Designing a nanobody against the KIND domain of Spire 2

The target is the KIND domain of human protein spire homolog 2: LSLEEVLKAYEQPLNEEQAWAVCFQGCRGLRGSPGRRLRDTGDLLLRGDGSVGAREPEAAEPATMVVPLASSEAQTVQSLGFAIYRALDWGLDESEERELSPQLERLIDLMANNDSEDSGCGAADEGYGGPEEEEEAEGVPRSVRTFAQAMRLCAARLTDPRGAQAHYQAVCRALFVETLEL

The starting binder is a nanobody (VHH) of 120 residues: QLQLVESGGGLVQPGGSLRLSCEASGFDVGENNMAWYRQAPGKQRELVAFIRVLGRTNYADSVKGRFTISRDNAKNTVYLQMNSLRPEDTAIYYCAKARDLTRESGASYWGKGTPVTVSS

This is the structural model for those sequences.
């Protein structure tokens, strides 16, 4: 099932715990197959085991229809952030504005806010050789550019971050099963 | 590189109209929150109008009902239609790319501005 199919079947946006779960499981599934820019919610596939991955291009598609050139991990992370934001707003009228919790807003904005051409320069500041998953001293990152960073933030909000994989997989699995029962 | 180029400012009589344009380069206006700010002499820069990526708009109380923000994604351009102009609308008007996606936020980038003068 695509996330778009889920939203259409529910006729309502994702709730926040589902958004956290799709983010975490999406990052997990996309880490093995980077280089794809997600175009919309239809490009995210939910599976019966609670895993999330990208829609594969159809074999008959022209080369010009596939996502142009291998995207950086940062670009894929950004597109995942866009897709989650659209899913949280799905079906709302222009007059409606959904209030999101500050932590979720922060995650989405950090994922989406990495598309400037000088973002890599800022991240590679003056001889700093830190890991791609770097955090600021206060634990508030300037951007989220890797799947590992996004997953860590998703886990950190839980009472027990060590249980993040099992928890988010269960949330995505429940979403899949409930969608099929509709 | 990001670039915002404003145009359409000028001298206009009270009650008149102007349409400001802002052509963007280096990013897509349709994937960002965009805004117009203004700064009158001796005053702080203030938000005038805001358009969100999903289309929702917001306006400063002082311009509500008189100004309209819009965009044309195909031309990568943001507009500010200003009607019923008053002398207190005199300012330099700046187009801006907002920092955040999920909420109204300050600008991460804005252009050099276009001056608007409303006087008899």
């Amino acid at each position: 099932l695509s996330l778009e199919e889920v939203l259409k079947a529910y006729e309502q946006p994702l709730n926040e715990e589902q958004a956290w779960a799709v983010c975490f499981q999406g990052c997990r599934g996309l880490r093995g197959s980077p280089g794809r820019r997600l175009r919309d919610t239809g490009d995210l596939l939910l599976r019966g085991d609670g895993s999330v991955g990208a829609r594969e291009p159809e074999a008959a598609e022209p080369a010009t229809m596939v996502v142009p050139l291998a995207s950086s991990e940062a670009q894929t992370v950004q597109s995942l952030g866009f897709a989650i934001y659209r899913a949280l707003d799905w079906g709302l009228d222009e007059s409606e504005e959904r209030e999101l919790s500050p932590q979720l807003e922060r995650l989405i904005d950090l994922m989406a806010n990495n598309d400037s051409e000088d973002s890599g320069c800022g991240a590679a500041d003056e001889g700093y050789g830190g890991p791609e998953e770097e955090e600021e001293a206060e634990g508030v990152p300037r951007s989220v550019r890797t799947f590992a960073q996004a997953m860590r933030l998703c886990a950190a909000r839980l009472t027990d971050p060590r249980g993040a994989q099992a928890h988010y997989q269960a949330v995505c699995r429940a979403l899949f099963v409930e969608t099929l029962e509709l | 590189q990001l670039q915002l180029v404003e145009s359409g400012g000028g001298l206009v009589q009270p009650g008149g109209s102007l349409r400001l344009s802002c052509e963007a380069s280096g990013f897509d206006v349709g994937e960002n929150n965009m805004a117009w700010y203004r700064q009158a002499p001796g005053k702080q820069r203030e938000l005038v109008a805001f358009i969100r990526v999903l289309g929702r708009t917001n306006y400063a109380d002082s311009v509500k009902g008189r100004f309209t923000i819009s965009r044309d994604n195909a031309k990568n351009t943001v507009y500010l239609q200003m009607n019923s102009l008053r002398p207190e609308d005199t300012a330099i008007y700046y187009c801006a790319k907002a920092r955040d996606l999920t909420r109204e936020s300050g600008a991460s980038y804005w252009g050099k501005g276009t001056p608007v003068t409303v006087s008899s």

Numbering runs sequentially along each chain shown, without an antibody numbering scheme. The site on the target comprises F82, Y85, R86, D89, E105, I108, D109 and A112 in helices, and R37, L92, D93, E94, E96, E97 and N113 in loops. It thus mixes aromatic and aliphatic surface with many acidic side chains. All complexes here are predicted, and effects on binding are computed from their interfaces rather than measured.

Each design applies substitutions to the reference, the best binder so far, and is compared with it. The first reference is the starting nanobody, which cannot be placed reliably on the target.

E31→D, in CDR1, ranks as poorly as the reference. The side chain keeps its negative charge and loses one methylene group. Shortening it is not enough to define a binding mode, and the substitution is set aside.

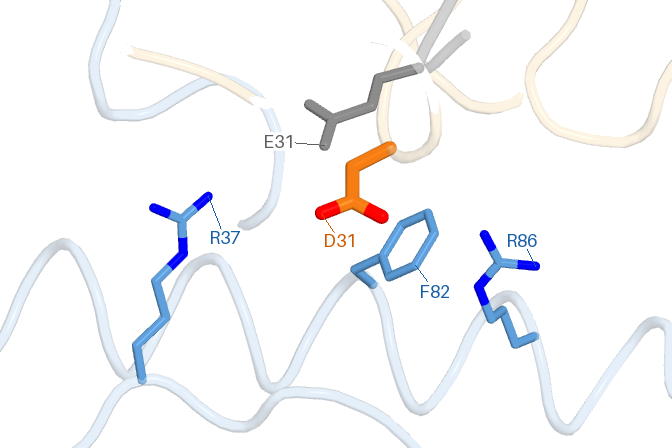
E31→D with target R37, F82 and R86; in the close-ups, the old side chain is gray, the new one orange and target residues blue. Each close-up shows one of several predicted models, with close polar atoms joined by dashes; some don't hold up in repeat predictions, and the text doesn't count them.

R56→N, in CDR2, leaves the ranking equally low. A long cation becomes a short neutral amide, but neither version has a dependable position from which to read contacts. The reference keeps R56.

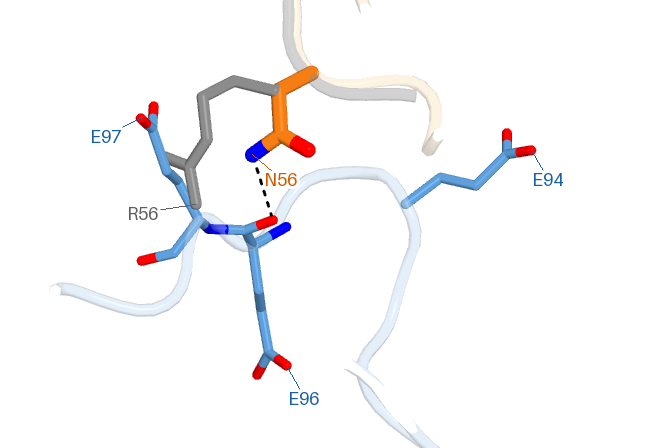
R56→N with target E94, E96 and E97, the old binder overlaid on the new pose.

R52→M/L54→F/R56→Y/L101→K brings no predicted improvement. CDR2 loses two positive charges and gains two aromatic rings, while CDR3 gains a lysine. The placement stays uncertain, and none of the four is kept.

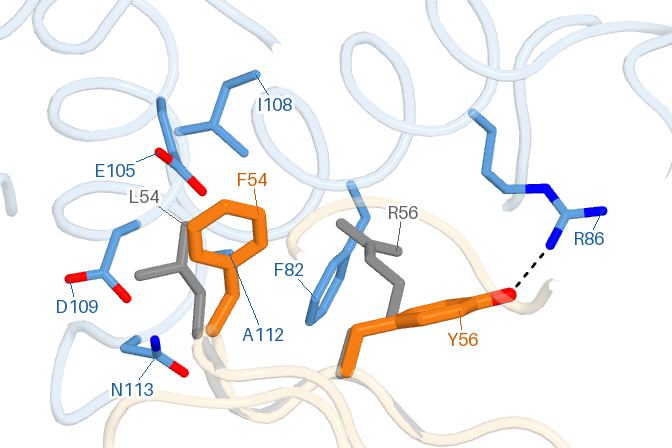
L54→F and R56→Y with target residues including F82, R86 and I108, the old binder overlaid on the new pose.

L101→V, in CDR3, ranks no higher than the reference. Valine is a smaller hydrophobic residue, branched at the beta carbon. By itself it does not settle the nanobody on the target, so the reference stands.

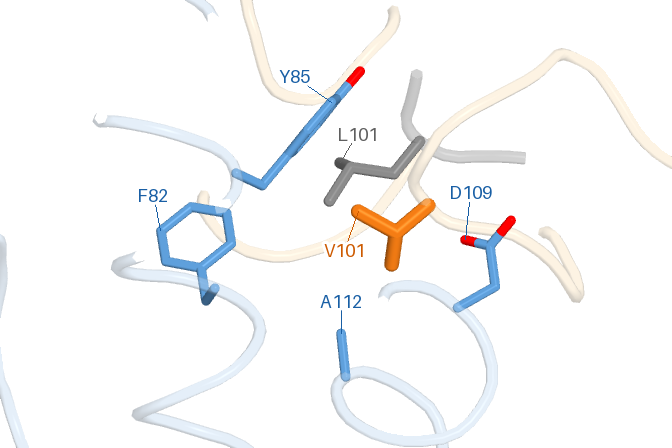
L101→V with target F82, Y85, D109 and A112.

With L54→H/R56→K/D100→R/T102→M, the ranking is just as poor. The charge reversal at binder position 100 might seem to suit an acidic site, yet no credible complex emerges and the set is dropped.

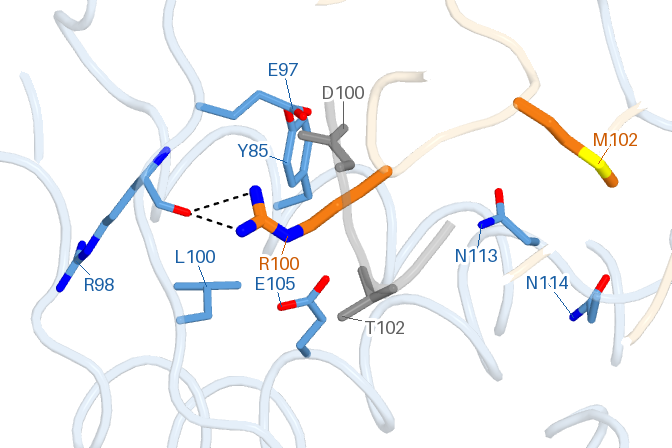
D100→R and T102→M with target residues including Y85, E97 and E105, the old binder overlaid on the new pose.

E31→G ranks level with the reference and is not retained. Removing the side chain and loosening CDR1 still leaves the binding mode unresolved. Ties between such uncertain models say little about what a position prefers.

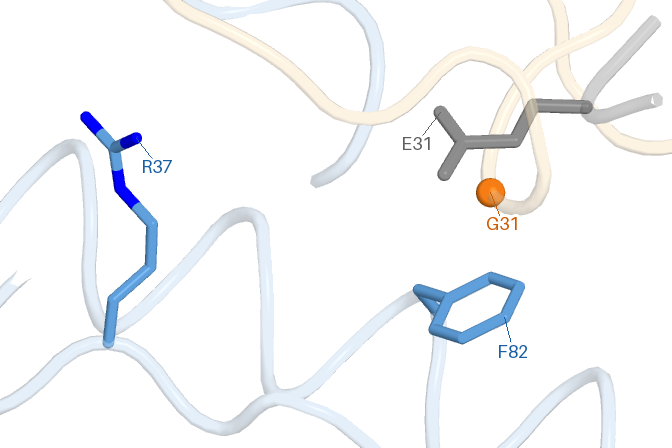
E31→G with target R37 and F82.

E31→D/A98→L/R99→K/L101→V is predicted to improve binding greatly and becomes the reference. There is now a well-defined interface. Binder D31 lies against target F82 and forms a salt bridge with target R86. Binder V101 nestles among target F82, Y85 and A112, with its backbone hydrogen bonding to target Y85 and D109. Earlier in CDR3, the K99 backbone bonds to target N113, while L98 has no persistent contact.

An acid beside an arginine and a valine on a hydrophobic patch both make chemical sense. However, neither E31→D nor L101→V helps alone, and the other two are not tested separately, so the credit belongs to the combination.

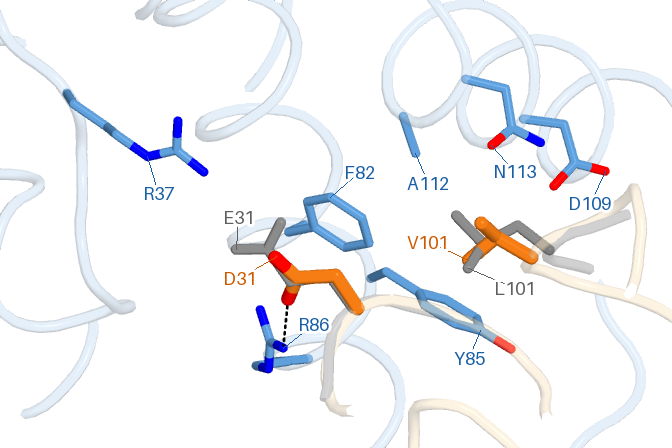
L101→V and E31→D with target residues including F82, Y85 and R86, the old binder overlaid on the new pose.

R52→N/V53→I/K99→R/T102→I ranks about the same as the reference and is not adopted. Binder N52 hydrogen bonds to target Y85, which R52 only grazes, and I53 covers target F82 and Y85 as valine does. Binder R99 trades the backbone bond to target N113 for salt bridges with target E132 and E134. Binder I102 keeps threonine's packing against target Y85, E105, I108 and D109 and its backbone bond to D109, but has no hydroxyl for the side-chain bond. The nanobody also shifts and picks up contacts elsewhere, so gains and losses may cancel.

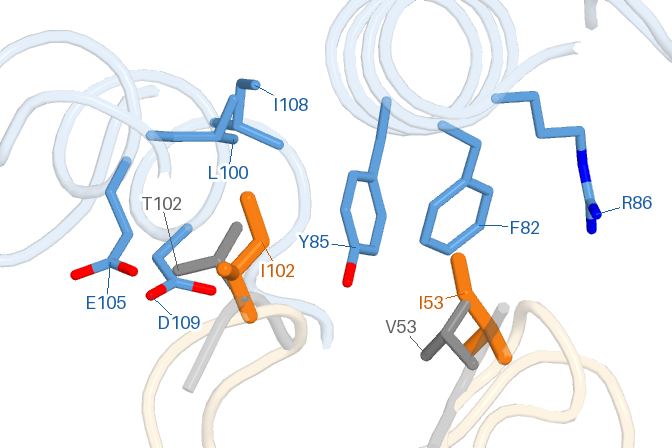
T102→I and V53→I with target residues including F82, Y85, I108 and D109.

D28→S/D31→G/V101→L/T102→F is expected to reduce affinity sharply and is discarded. The defined binding mode disappears. Binder D28 has no lasting contact to lose, but G31 cannot form the salt bridge to target R86, and two closely packed CDR3 residues grow larger. This design cannot tell those effects apart.

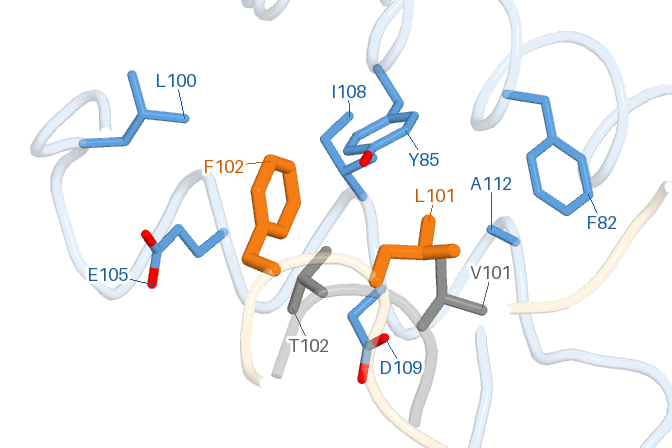
V101→L and T102→F with target residues including F82, Y85, I108 and A112.

D31→G/R52→N/V101→L/T102→F also ranks far lower, and the reference is unchanged. Again the nanobody has no reliable placement. Suspicion falls on the three substitutions shared with the previous design, all at positions that touch the target's helices.

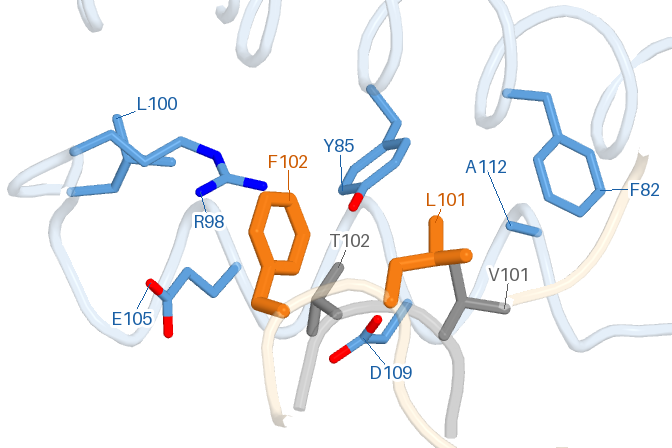
T102→F and V101→L with target residues including F82, Y85, E105 and D109.

G26→R, in CDR1, leaves predicted binding essentially unchanged and is not kept. Neither residue engages the target consistently. As the pose moves, the binder gains contacts, including a G30 backbone bond to target R86 and a K99 salt bridge to target E126, while V53 leaves target F82. The added charge itself finds no steady partner.

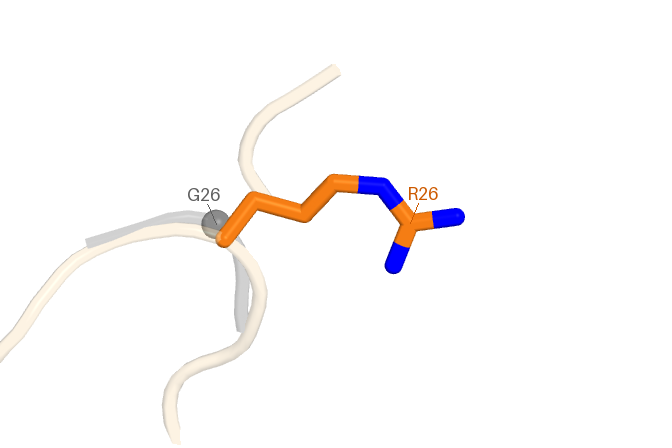
G26→R, the old binder overlaid on the new pose, with no target residue near enough to draw.

V101→I is predicted to impair binding, so valine stays. Isoleucine preserves the packing and backbone bonds of valine and even reaches target I108. The nanobody shifts, however, and despite new contacts elsewhere, binder V53 loses target F82 and binder T102 loses target E105. One reading is that the extra carbon fits only by displacing other parts of the interface.

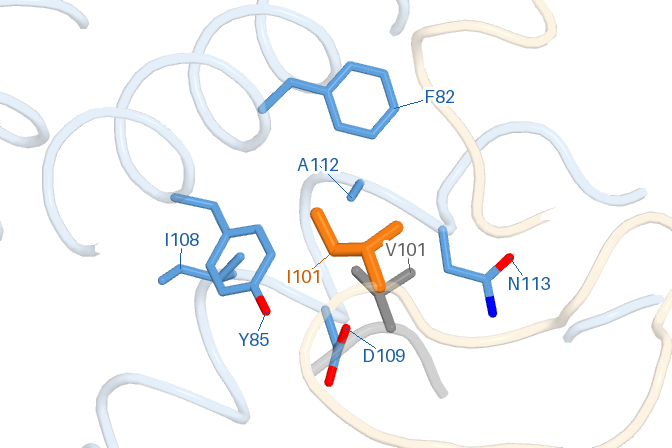
V101→I with target F82, Y85, I108, D109, A112 and N113.

T102→F alone ranks far lower and is rejected. Threonine fits against target Y85, E105, I108 and D109 and offers its hydroxyl to D109, whereas phenylalanine leaves no dependable complex. Since isoleucine is tolerated here, at least in combination, the bulk of the ring is a likelier cause than the missing hydroxyl. This substitution could account for both earlier losses that include it, though its companions may also do harm.

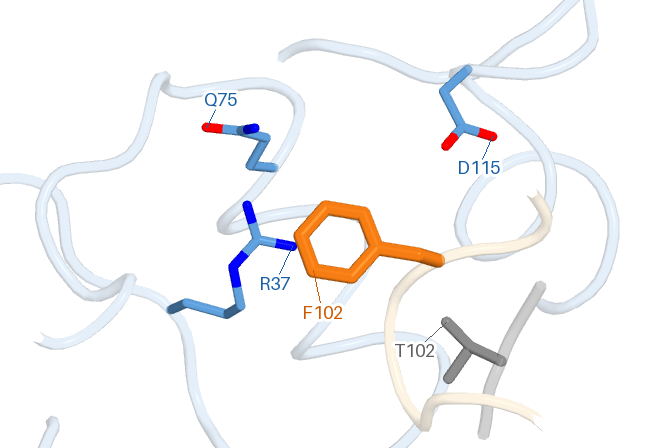
T102→F with target R37, Q75 and D115, the old binder overlaid on the new pose.

R103→N, in CDR3, is expected to leave affinity about where it is. Binder R103 sits near the like-charged target R106, while asparagine only brushes target E105 and D109. In the shifted pose, binder K99 pairs with target E135, but binder E104 approaches target E97. One repulsion may simply replace another, and R103 remains.

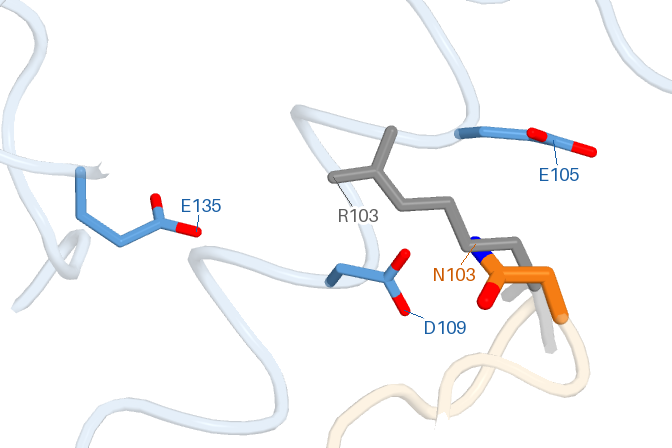
R103→N with target E105, D109 and E135.

D100→G, in CDR3, is expected to enhance affinity and joins the reference. Binder D100 holds a negative charge close to target D109, whereas glycine makes only glancing contact with target D109 and N113. The pose adjusts, gaining a backbone bond from binder G30 to target R86 and losing the one from binder K99 to target N113. Relief of repulsion is a plausible explanation, perhaps helped by glycine's backbone freedom.

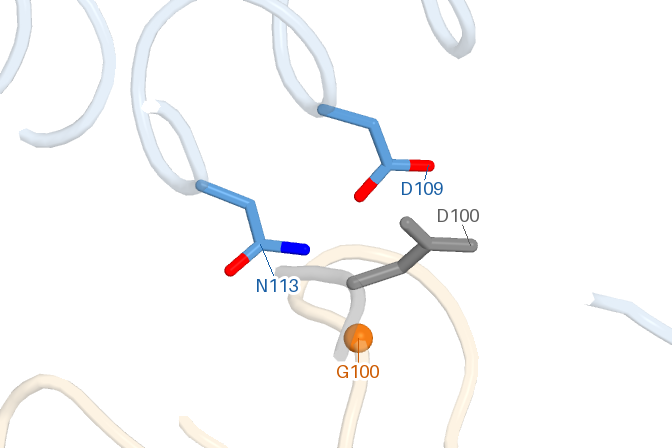
D100→G with target D109 and N113.

L54→V, in CDR2, is predicted to impair binding severely, and leucine is retained. Binder L54 rests across target Y85, R86 and D89, but with valine the nanobody no longer has a defined position. The shorter, beta-branched side chain probably cannot span this surface. An exchange that looks conservative can be costly at a packed position.

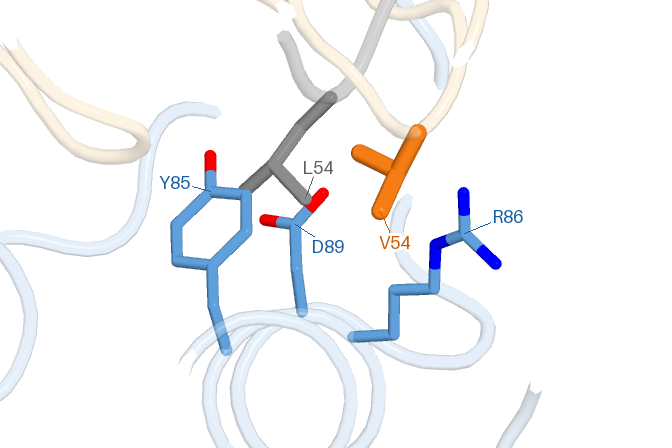
L54→V with target Y85, R86 and D89.

E104→P, in CDR3, ranks higher and is carried into the reference. Neither residue makes a stable target contact, so local contacts do not explain the gain. The pose moves, bringing binder R56 against target E97. Proline may restrain the loop in a useful shape, or losing an acid may suit the negatively charged site.

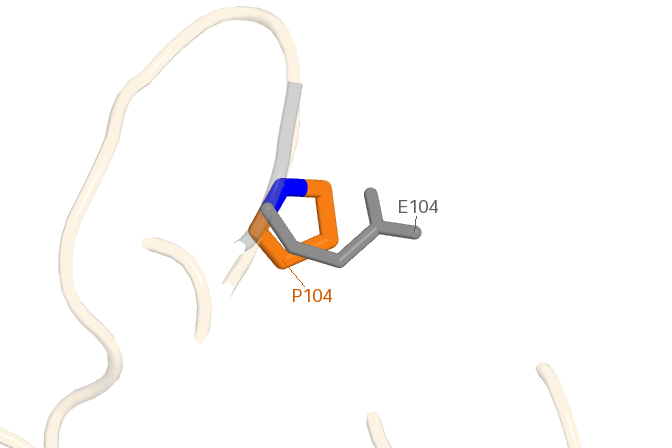
E104→P, with no target residue near enough to draw.

D31→V/R56→H/T102→L/S108→H ranks far lower and is not kept. In the reference, binder R56 forms a salt bridge with target D89 and hydrogen bonds to the backbone of target D93, E94 and E96, a network that the shorter, mostly neutral histidine is unlikely to reproduce. The binder also gives up the D31 carboxylate and T102 hydroxyl, while its S108 has no regular contact to lose. The placement becomes unreliable, and no single substitution can be blamed.

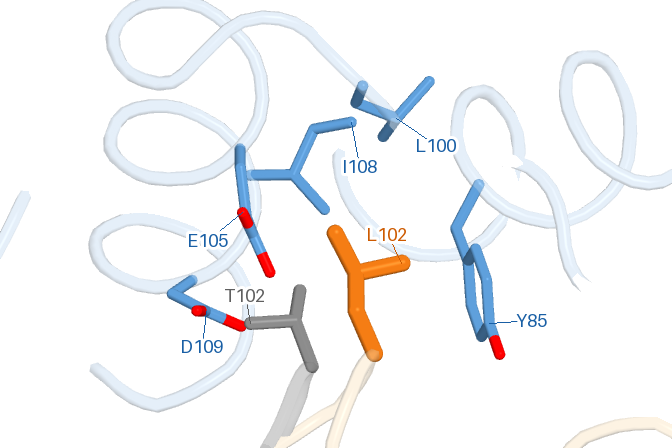
T102→L with target Y85, L100, E105, I108 and D109.

The best design overall carries E31→D/A98→L/R99→K/D100→G/L101→V/E104→P, ranks far higher than the start and has a confidently predicted interface. Its sequence is: QLQLVESGGGLVQPGGSLRLSCEASGFDVGDNNMAWYRQAPGKQRELVAFIRVLGRTNYADSVKGRFTISRDNAKNTVYLQMNSLRPEDTAIYYCAKLKGVTRPSGASYWGKGTPVTVSS

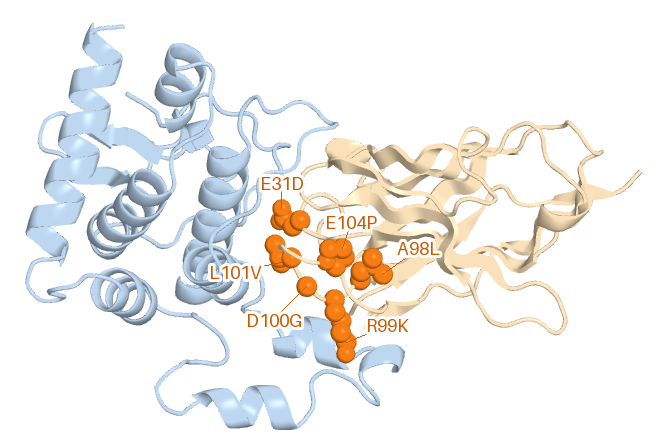
The final complex, with the target pale blue, the binder pale orange and side chains that differ from the start as orange spheres.

The predictions favor a binder that covers target F82 and Y85 with hydrophobic side chains of closely matched size: valine at 101, leucine at 54, and valine or perhaps isoleucine at 53. Binder position 102 suits a compact, beta-branched residue, with threonine adding a hydrogen bond to target D109. Around this core, the final model pairs opposite charges: binder D31 with target R86, and binder R52, R56 and R103 with target E97, D89 and E105, respectively. Of these arginines, R56 also ties down the target's loop backbone, while the other two appear replaceable in an earlier reference. In CDR3, the predictions prefer glycine at 100 and proline at 104 to acids. They argue against shortening binder L54, enlarging V101, putting phenylalanine at 102, or placing a negative charge beside target D109.